# Fitting a minibinder to a bacterial short-chain dehydrogenase

The target, a bacterial short-chain dehydrogenase sequence: MVLHNASICAVQPLWYEPIYNTTKAALMMFSKTLANEVVGDNIRVNTINPGLVLTPDWIKTAKQIAGEDGWQAHLQGVADEAGGMKRFATPAELANFFVFMCSDKASYSTGSTHFVDGGWLKTV

The starting binder, 64 residues long: SPGSRLVRLMRAALEFLAAMGVTEEDIRDAMRSLLESFGDDLSEEERREVERIAERIIERMRRQ

Modelled complex:
């Protein structure tokens, strides 16, 4: 049987609550178990956890909370509280990381969770 | 082929962005950025295929 290098990337946005944290840990353990099972077949399995990514839903909600004149300051406040780089990622930044992680340029990475979050998550 | 795989990965990334509900301009910006970052590994025809993929995704987003 001939298997080509393949990559499975699971993407899971970060948000905060206890049930989400338990489910996230379970998904990370599942991804690592799967990676171990398929590494002999040249299939890599990783998880990508993006942080704050600027979308129309974020802007719509910010306008509802702070109005047309205050929504940008509201979103900056969200980013400041998250910490790290203190900004939202662009969609292009996330797309580039996704393609890199699934490409042969990341050939030594499997069974890992990669946080693309501008430094928001403080745990290892 | 390596270029064919890379086109499929770029499609998957753009589809993921579309599912997140980004704007049409965000899809175009991401497509251009991907071609800047990885396009040297693509033929001219493969680069045009990536452009066509982005436009098909945008057309689908409009119908929703």
């Amino acid at each position: 049987m001939v298997l080509h290098n393949a990559s499975i990337c699971a993407v899971q946005p970060l948000w905060y609550e206890p049930i989400y944290n338990t489910t996230k840990a379970a998904l990370m353990m599942f991804s690592k178990t799967l990676a171990n099972e398929v590494v002999g077949d040249n299939i890599r399995v990783n998880t990508i956890n993006p942080g704050l990514v600027l979308t129309p839903d974020w802007i719509k909600t910010a306008k509802q909370i702070a109005g047309e004149d205050g929504w940008q300051a509201h979103l900056q406040g969200v980013a400041d509280e998250a910490g790290g780089m203190k900004r939202f990622a662009t969609p292009a930044e996330l797309a580039n990381f996704f393609v890199f992680m699934c490409s042969d340029k990341a050939s030594y990475s499997t069974g890992s969770t990669h946080f693309v979050d501008g430094g928001w998550l403080k745990t290892v | 082929s390596p270029g064919s795989r890379l086109v499929r990965l770029m499609r998957a990334a753009l589809e993921f962005l579309a599912a997140m509900g980004v704007t049409e301009e965000d899809i175009r910006d991401a497509m251009r950025s991907l071609l800047e970052s990885f396009g040297d590994d693509l033929s001219e025809e493969e680069r045009r295929e990536v452009e066509r993929i982005a436009e098909r995704i945008i057309e689908r987003m409009r119908r929703q």

Two binder helices and their connecting loop cover a largely hydrophobic, helical patch of the target, from Pro91 to Cys102, with the charged Asp104 and Lys105 at one edge. Every structure and outcome here comes from computer prediction, with nothing measured. Each mutant is made from, and compared with, the best design so far, which we call the template.

## 1. A13L and L17I

In the binder's first helix, Ala13 rests on target Ala95 and Phe98, and Leu17 on Pro91 and Ala95. Is the A13L/L17I mutant a weaker or stronger partner?

Much weaker, the prediction says, with no reliable placement on the target. Added bulk or altered branching may spoil the close fit over Ala95.

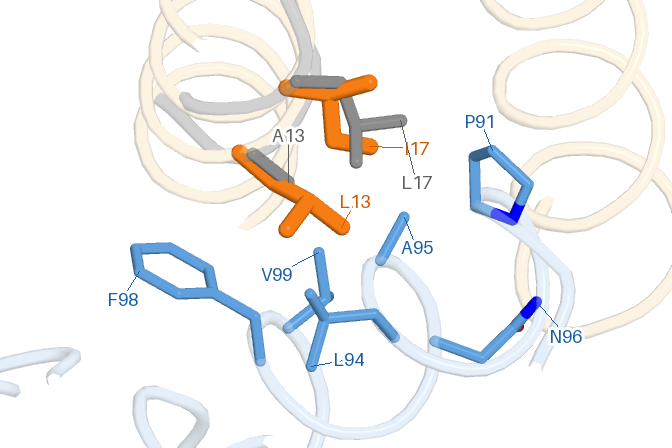
A13L and L17I overlaid on the template's pose near Pro91, Ala95 and Phe98, with old side chains gray, new ones orange and target residues blue. Dashes in these pictures mark polar contacts in a single prediction; the text follows the consensus of the predictions, so the two can differ.

## 2. A12E and D26K

Binder Ala12 touches target Phe98, while Asp26, in the second helix, meets Pro91. Is the binder worse after A12E and D26K?

Yes, it is predicted to bind far worse, and its position becomes uncertain. Either a charge against the aromatic ring or the charge reversal could be responsible.

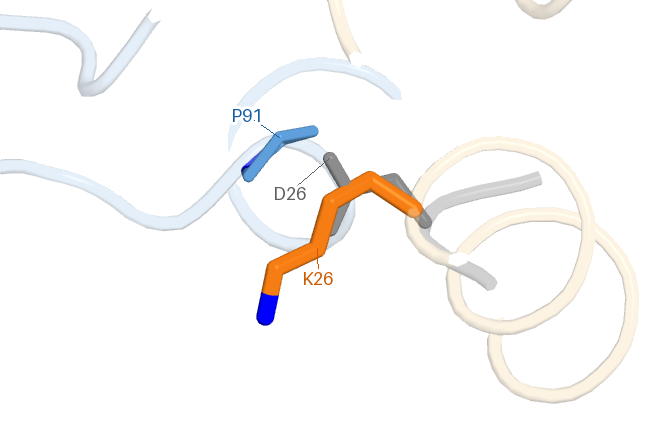
D26K beside target Pro91.

## 3. L17Y and L34F

The binder's Leu17 covers target Pro91 and Ala95; its Leu34 covers Ala95, Asn96 and Val99. What do L17Y and L34F do to complex formation?

It is predicted to be strongly disfavoured. No convincing arrangement emerges, perhaps because rigid rings cannot fit where the leucines sat.

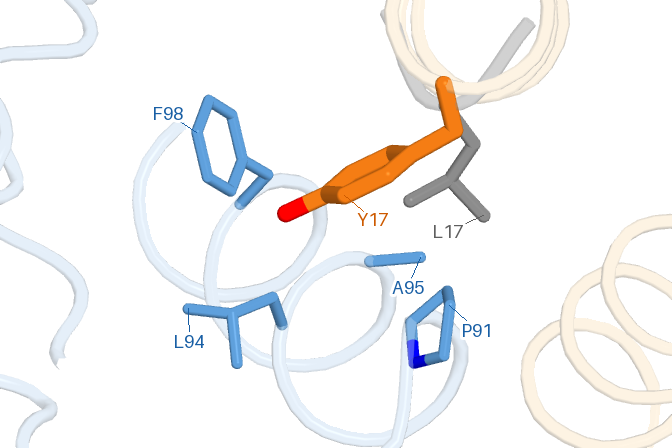
L17Y near target Pro91, Leu94, Ala95 and Phe98.

## 4. S33A and L34R

Binder Ser33 hydrogen-bonds to target Asn96, and neighbouring Leu34 reaches Val99. Do S33A and L34R make the binder stickier?

No, far less sticky in the model, which cannot place it with confidence. The swaps remove a hydroxyl and bring charge to a hydrophobic spot; either could be costly.

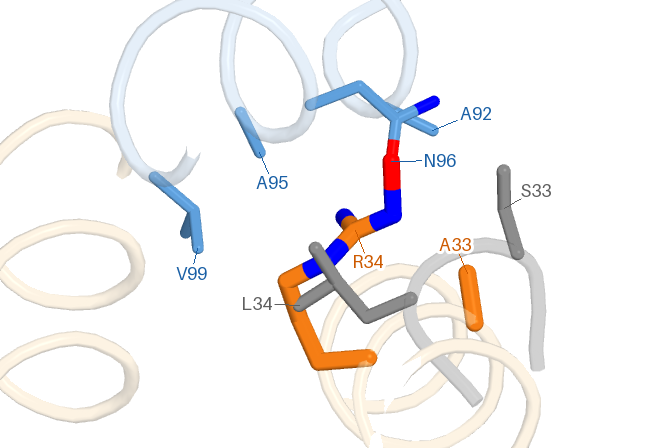
L34R and S33A near target Ala95, Asn96 and Val99.

## 5. L9W and L17K

Binder Leu9 lies against target Cys102 and Ser103, and Leu17 against Pro91 and Ala95. Does the L9W/L17K mutant outperform the template?

No, it is predicted to underperform badly, without a dependable binding position. Tryptophan may be too large, or lysine too costly to bury.

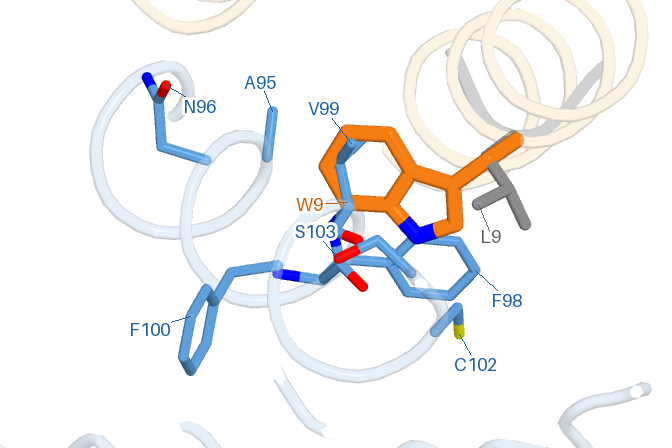
L9W overlaid on the template's pose near target Val99, Cys102 and Ser103.

## 6. D26E and F38M

Binder Asp26 meets target Pro91, and Phe38 spans Asn96, Val99 and Phe100. What would you expect from D26E with F38M?

Expect much weaker binding. Both swaps look mild, yet the model finds no firm placement. Losing the broad ring might matter, but we cannot separate that from lengthening the acid.

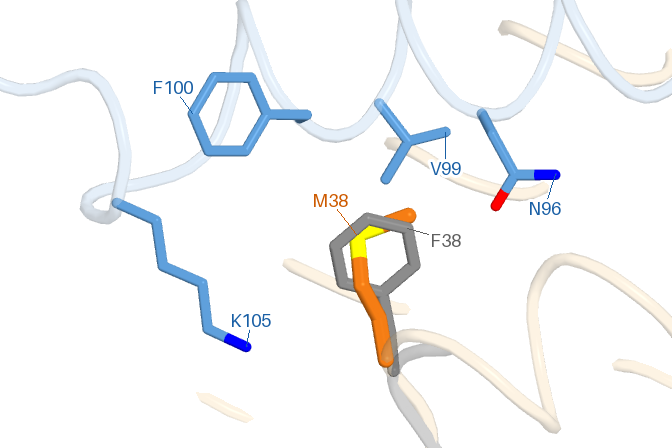
F38M near target Asn96, Val99 and Phe100.

## 7. A13L and L17G

Binder Ala13 and Leu17 share target Ala95. Does pairing A13L with L17G give a weaker or stronger partner?

A far weaker one, by prediction, with its docking unresolved. Glycine removes the side chain and tends to loosen helices, while Leu13 may crowd the surface.

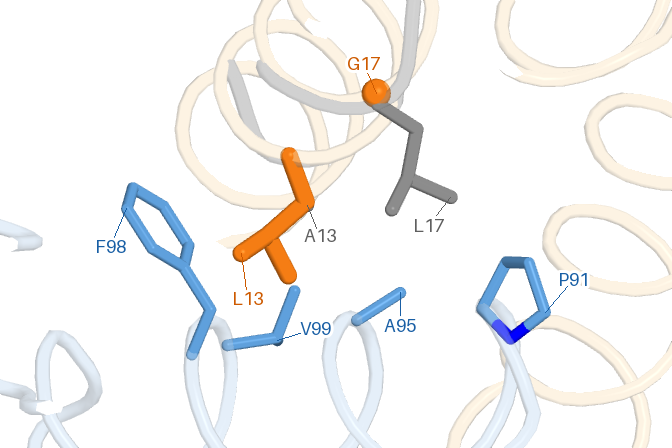
A13L and L17G overlaid on the template's pose near target Pro91, Ala95 and Phe98.

## 8. L9M and L34R

Binder Leu9 touches target Cys102 and Ser103; Leu34 touches Ala95, Asn96 and Val99. Is the binder worse after L9M and L34R?

Yes, its computed binding is far worse, and no trustworthy complex forms. Arg34, shared with mutant 4, is the natural suspect, although neither mutant isolates it.

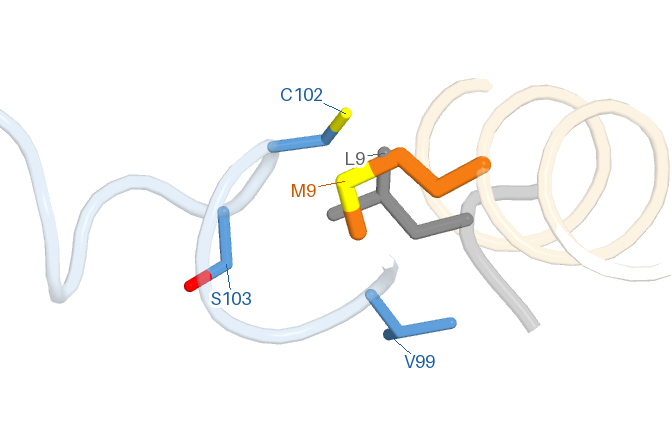
L9M near target Val99, Cys102 and Ser103.

## 9. P2S and F16L

In the first helix, binder Pro2 has no lasting target contact, while Phe16 leans on target Val11 and Leu94. How do P2S and F16L affect complex formation?

It is predicted to be favoured, and this mutant becomes the template. Ser2 also stays clear of the target, and Leu16 only grazes Phe98. These contacts do not explain the gain, which could come from either swap.

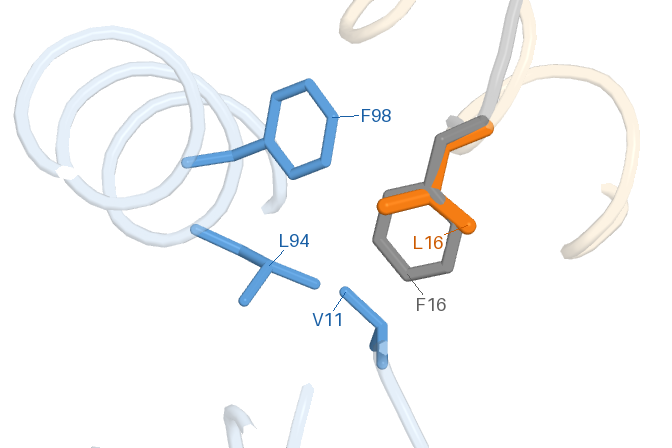
F16L near target Val11, Leu94 and Phe98.

## 10. D26Y

Binder Asp26 sits against target Pro91. Does D26Y make the binder stickier?

No, it is modelled as much less sticky. Tyr26 reaches target Val53, Leu54, Thr90 and Pro91, and hydrogen-bonds to the backbone of Ala89 and Thr90. But the binder shifts: its Ala12 leaves target Phe98, and its Arg5 loses a hydrogen bond to the Cys102 backbone. The new contacts seem to come at the expense of the overall fit.

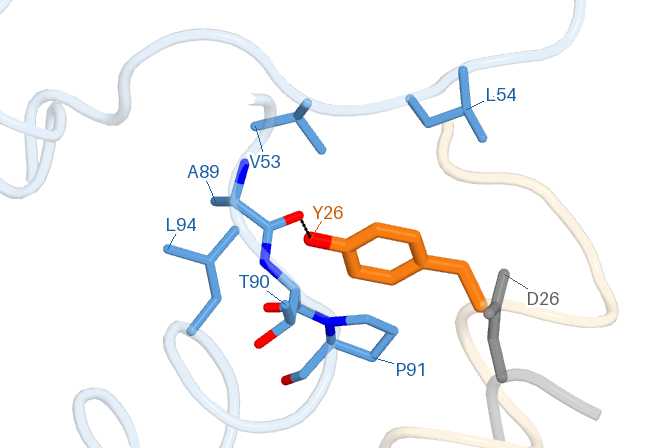
D26Y near target Val53, Leu54, Ala89, Thr90 and Pro91.

## 11. L17D and S37T

Binder Leu17 covers target Pro91 and Ala95, and Ser37 hydrogen-bonds to Asn96. Does the L17D/S37T mutant outperform the template?

No, it is predicted to fall far short. Thr37 keeps the hydrogen bond, whereas Asp17 retains Pro91 but loses Ala95. A short acid on a nonpolar surface is the likelier problem.

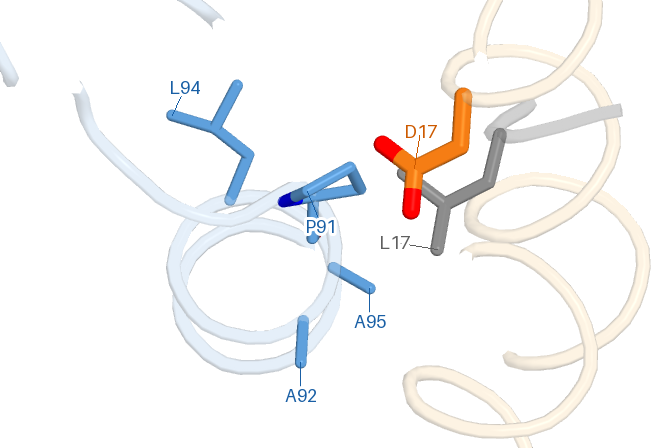
L17D near target Pro91, Leu94 and Ala95.

## 12. A12I

Binder Ala12 touches target Phe98. What would you expect from A12I?

Expect roughly unchanged binding, so the template stays. Ile12 touches the same ring, suggesting room for extra nonpolar bulk but little reward for it.

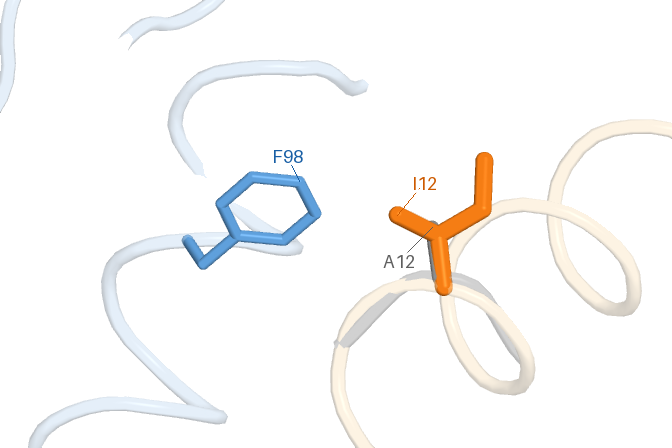
A12I beside target Phe98.

## 13. L34Q

Binder Leu34 lies across target Ala95, Asn96 and Val99. Is the L34Q mutant a weaker or stronger partner?

Weaker, the model suggests. Gln34 keeps only Val99, which binder Met10 now also touches. Glutamine is close to leucine in size, so its polar tip probably suits this patch less well.

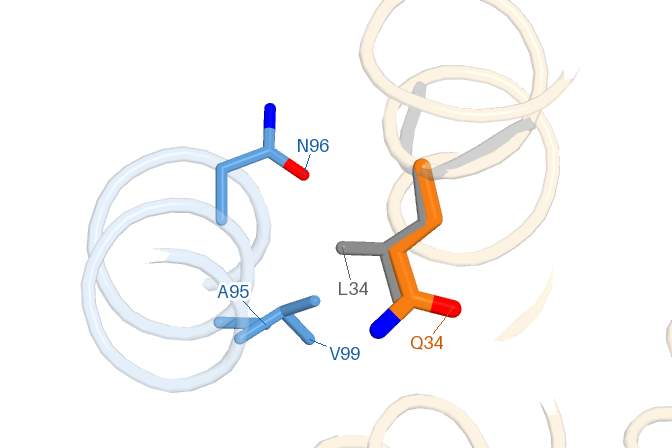
L34Q near target Ala95, Asn96 and Val99.

## 14. A12D and L34Y

Binder Ala12 meets target Phe98, and Leu34 meets Ala95, Asn96 and Val99. Is the binder worse after A12D and L34Y?

Yes, far worse by prediction, with no credible placement. As in mutants 2 and 3, an acid at 12 or a ring at 34 could be the obstacle.

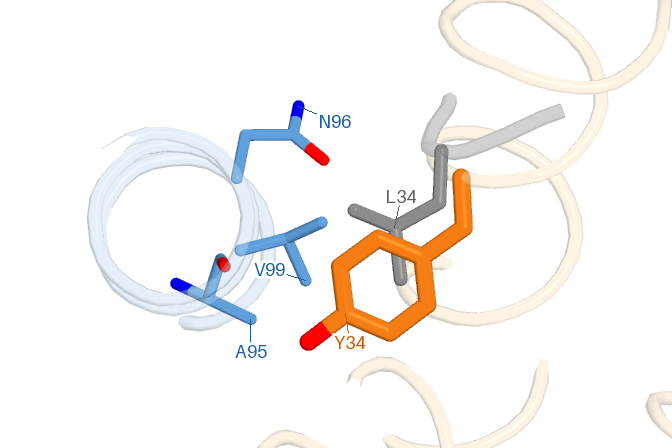
L34Y near target Ala95, Asn96 and Val99.

## 15. L17F

Binder Leu17 rests on target Pro91 and Ala95. What does L17F do to complex formation?

It is predicted to be heavily disfavoured, and the binder's position is left in doubt. This lone swap preserves hydrophobicity, so leucine's shape probably matters too, consistent with every other replacement tried here.

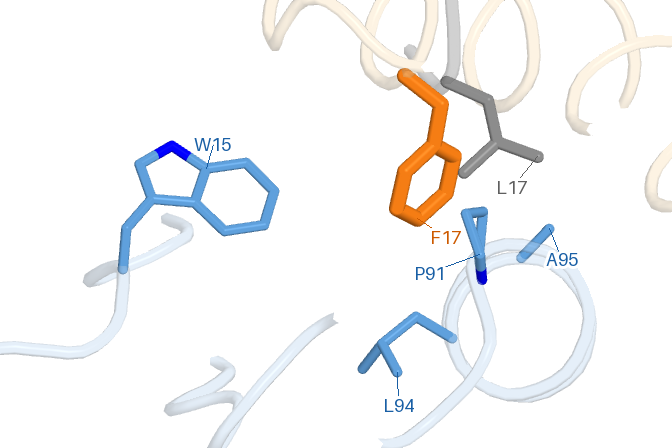
L17F near target Trp15, Pro91, Leu94 and Ala95.

## 16. R8A and D41E

Binder Arg8 has no stable target contact. Asp41, in the second helix, began with a salt bridge to target Lys105 but only brushes it in this template. Do R8A and D41E make the binder stickier?

Yes, stickier in the model, and both swaps enter the template. Glu41 forms the salt bridge, plausibly through its longer reach, and binder Arg5 no longer sits near the like-charged target Arg44. Ala8 stays off the target but may still contribute.

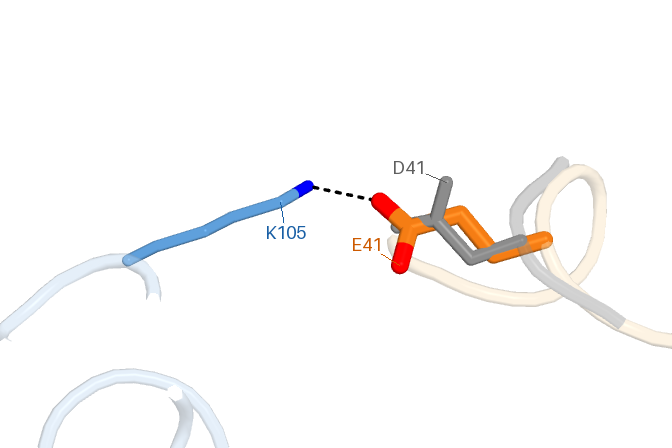
D41E beside target Lys105.

## 17. L9A

Binder Leu9 presses on target Cys102 and Ser103. Does the L9A mutant outperform the template?

Yes, it is predicted to, and it becomes the template. Ala9 keeps Cys102 and releases Ser103, while binder Met10 gains target Val99. A smaller side chain may let the helix settle closer.

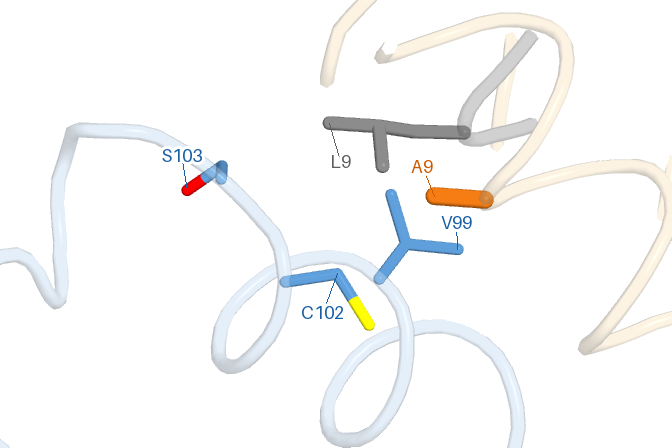
L9A near target Val99, Cys102 and Ser103.

## 18. A30K and S37T

In the second helix, binder Ala30 touches target Ala92, and Ser37 hydrogen-bonds to Asn96. What would you expect from A30K with S37T?

Expect much weaker binding, with no well-defined complex. Lysine may not fit between the helices, though Thr37, never tested alone, could share the blame.

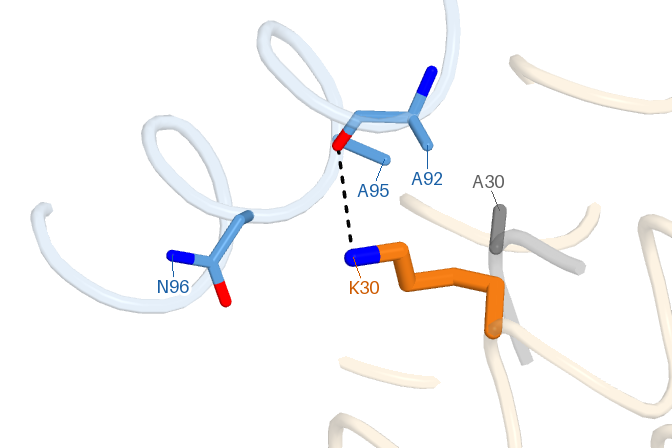
A30K near target Ala92, Ala95 and Asn96.

## 19. R5S and S33L

Binder Arg5 forms a salt bridge with target Asp104, and Ser33 hydrogen-bonds to Asn96. Is the R5S/S33L mutant a weaker or stronger partner?

Neither, by prediction, so the template stays. Ser5 only skims target Asn5, Leu33 lies on Ala92 and Asn96, and binder Leu34 loses Ala95. New packing may offset the lost polar bonds, or those bonds may matter little.

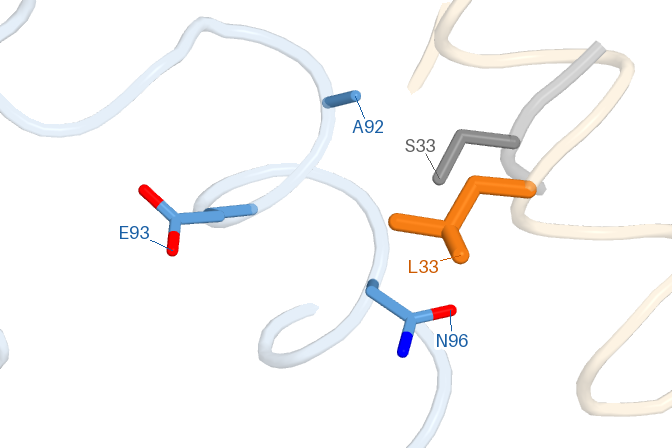
S33L near target Ala92, Glu93 and Asn96.

## What this target wants

The best design is mutant 17, carrying P2S, R8A, L9A, F16L and D41E. It has a confidently modelled interface and is predicted to bind far better than the starting binder.

Its sequence: SSGSRLVAAMRAALELLAAMGVTEEDIRDAMRSLLESFGDELSEEERREVERIAERIIERMRRQ

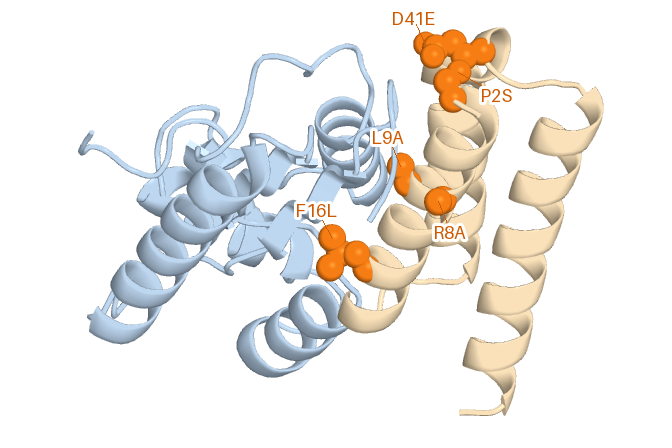
The final complex, with the target pale blue, the binder pale orange and side chains changed from the start as orange spheres.

The predictions favor a close nonpolar fit, with binder Leu17 on target Pro91 and Leu34 across Ala95, Asn96 and Val99. Around these, the binder keeps Met20 on Trp15, Val53 and Leu94, Leu16 on Phe98, and Phe38 on Val99 and Phe100, though their individual contributions are untested.

A small side chain is favored at binder position 9, facing target Cys102. Alanine also seems prudent at 13 and 30, where larger residues appeared only in paired swaps. Position 12 accepts alanine or isoleucine.

Among the binder's polar residues, the predictions support keeping Asp26 by target Pro91, Ser37 by Asn96 and Glu41 within reach of Lys105, while Arg5 and Ser33 appear replaceable together. They argue against charges on the hydrophobic patch, rings at 17, 26 or 34, and extra contacts that move the whole binder.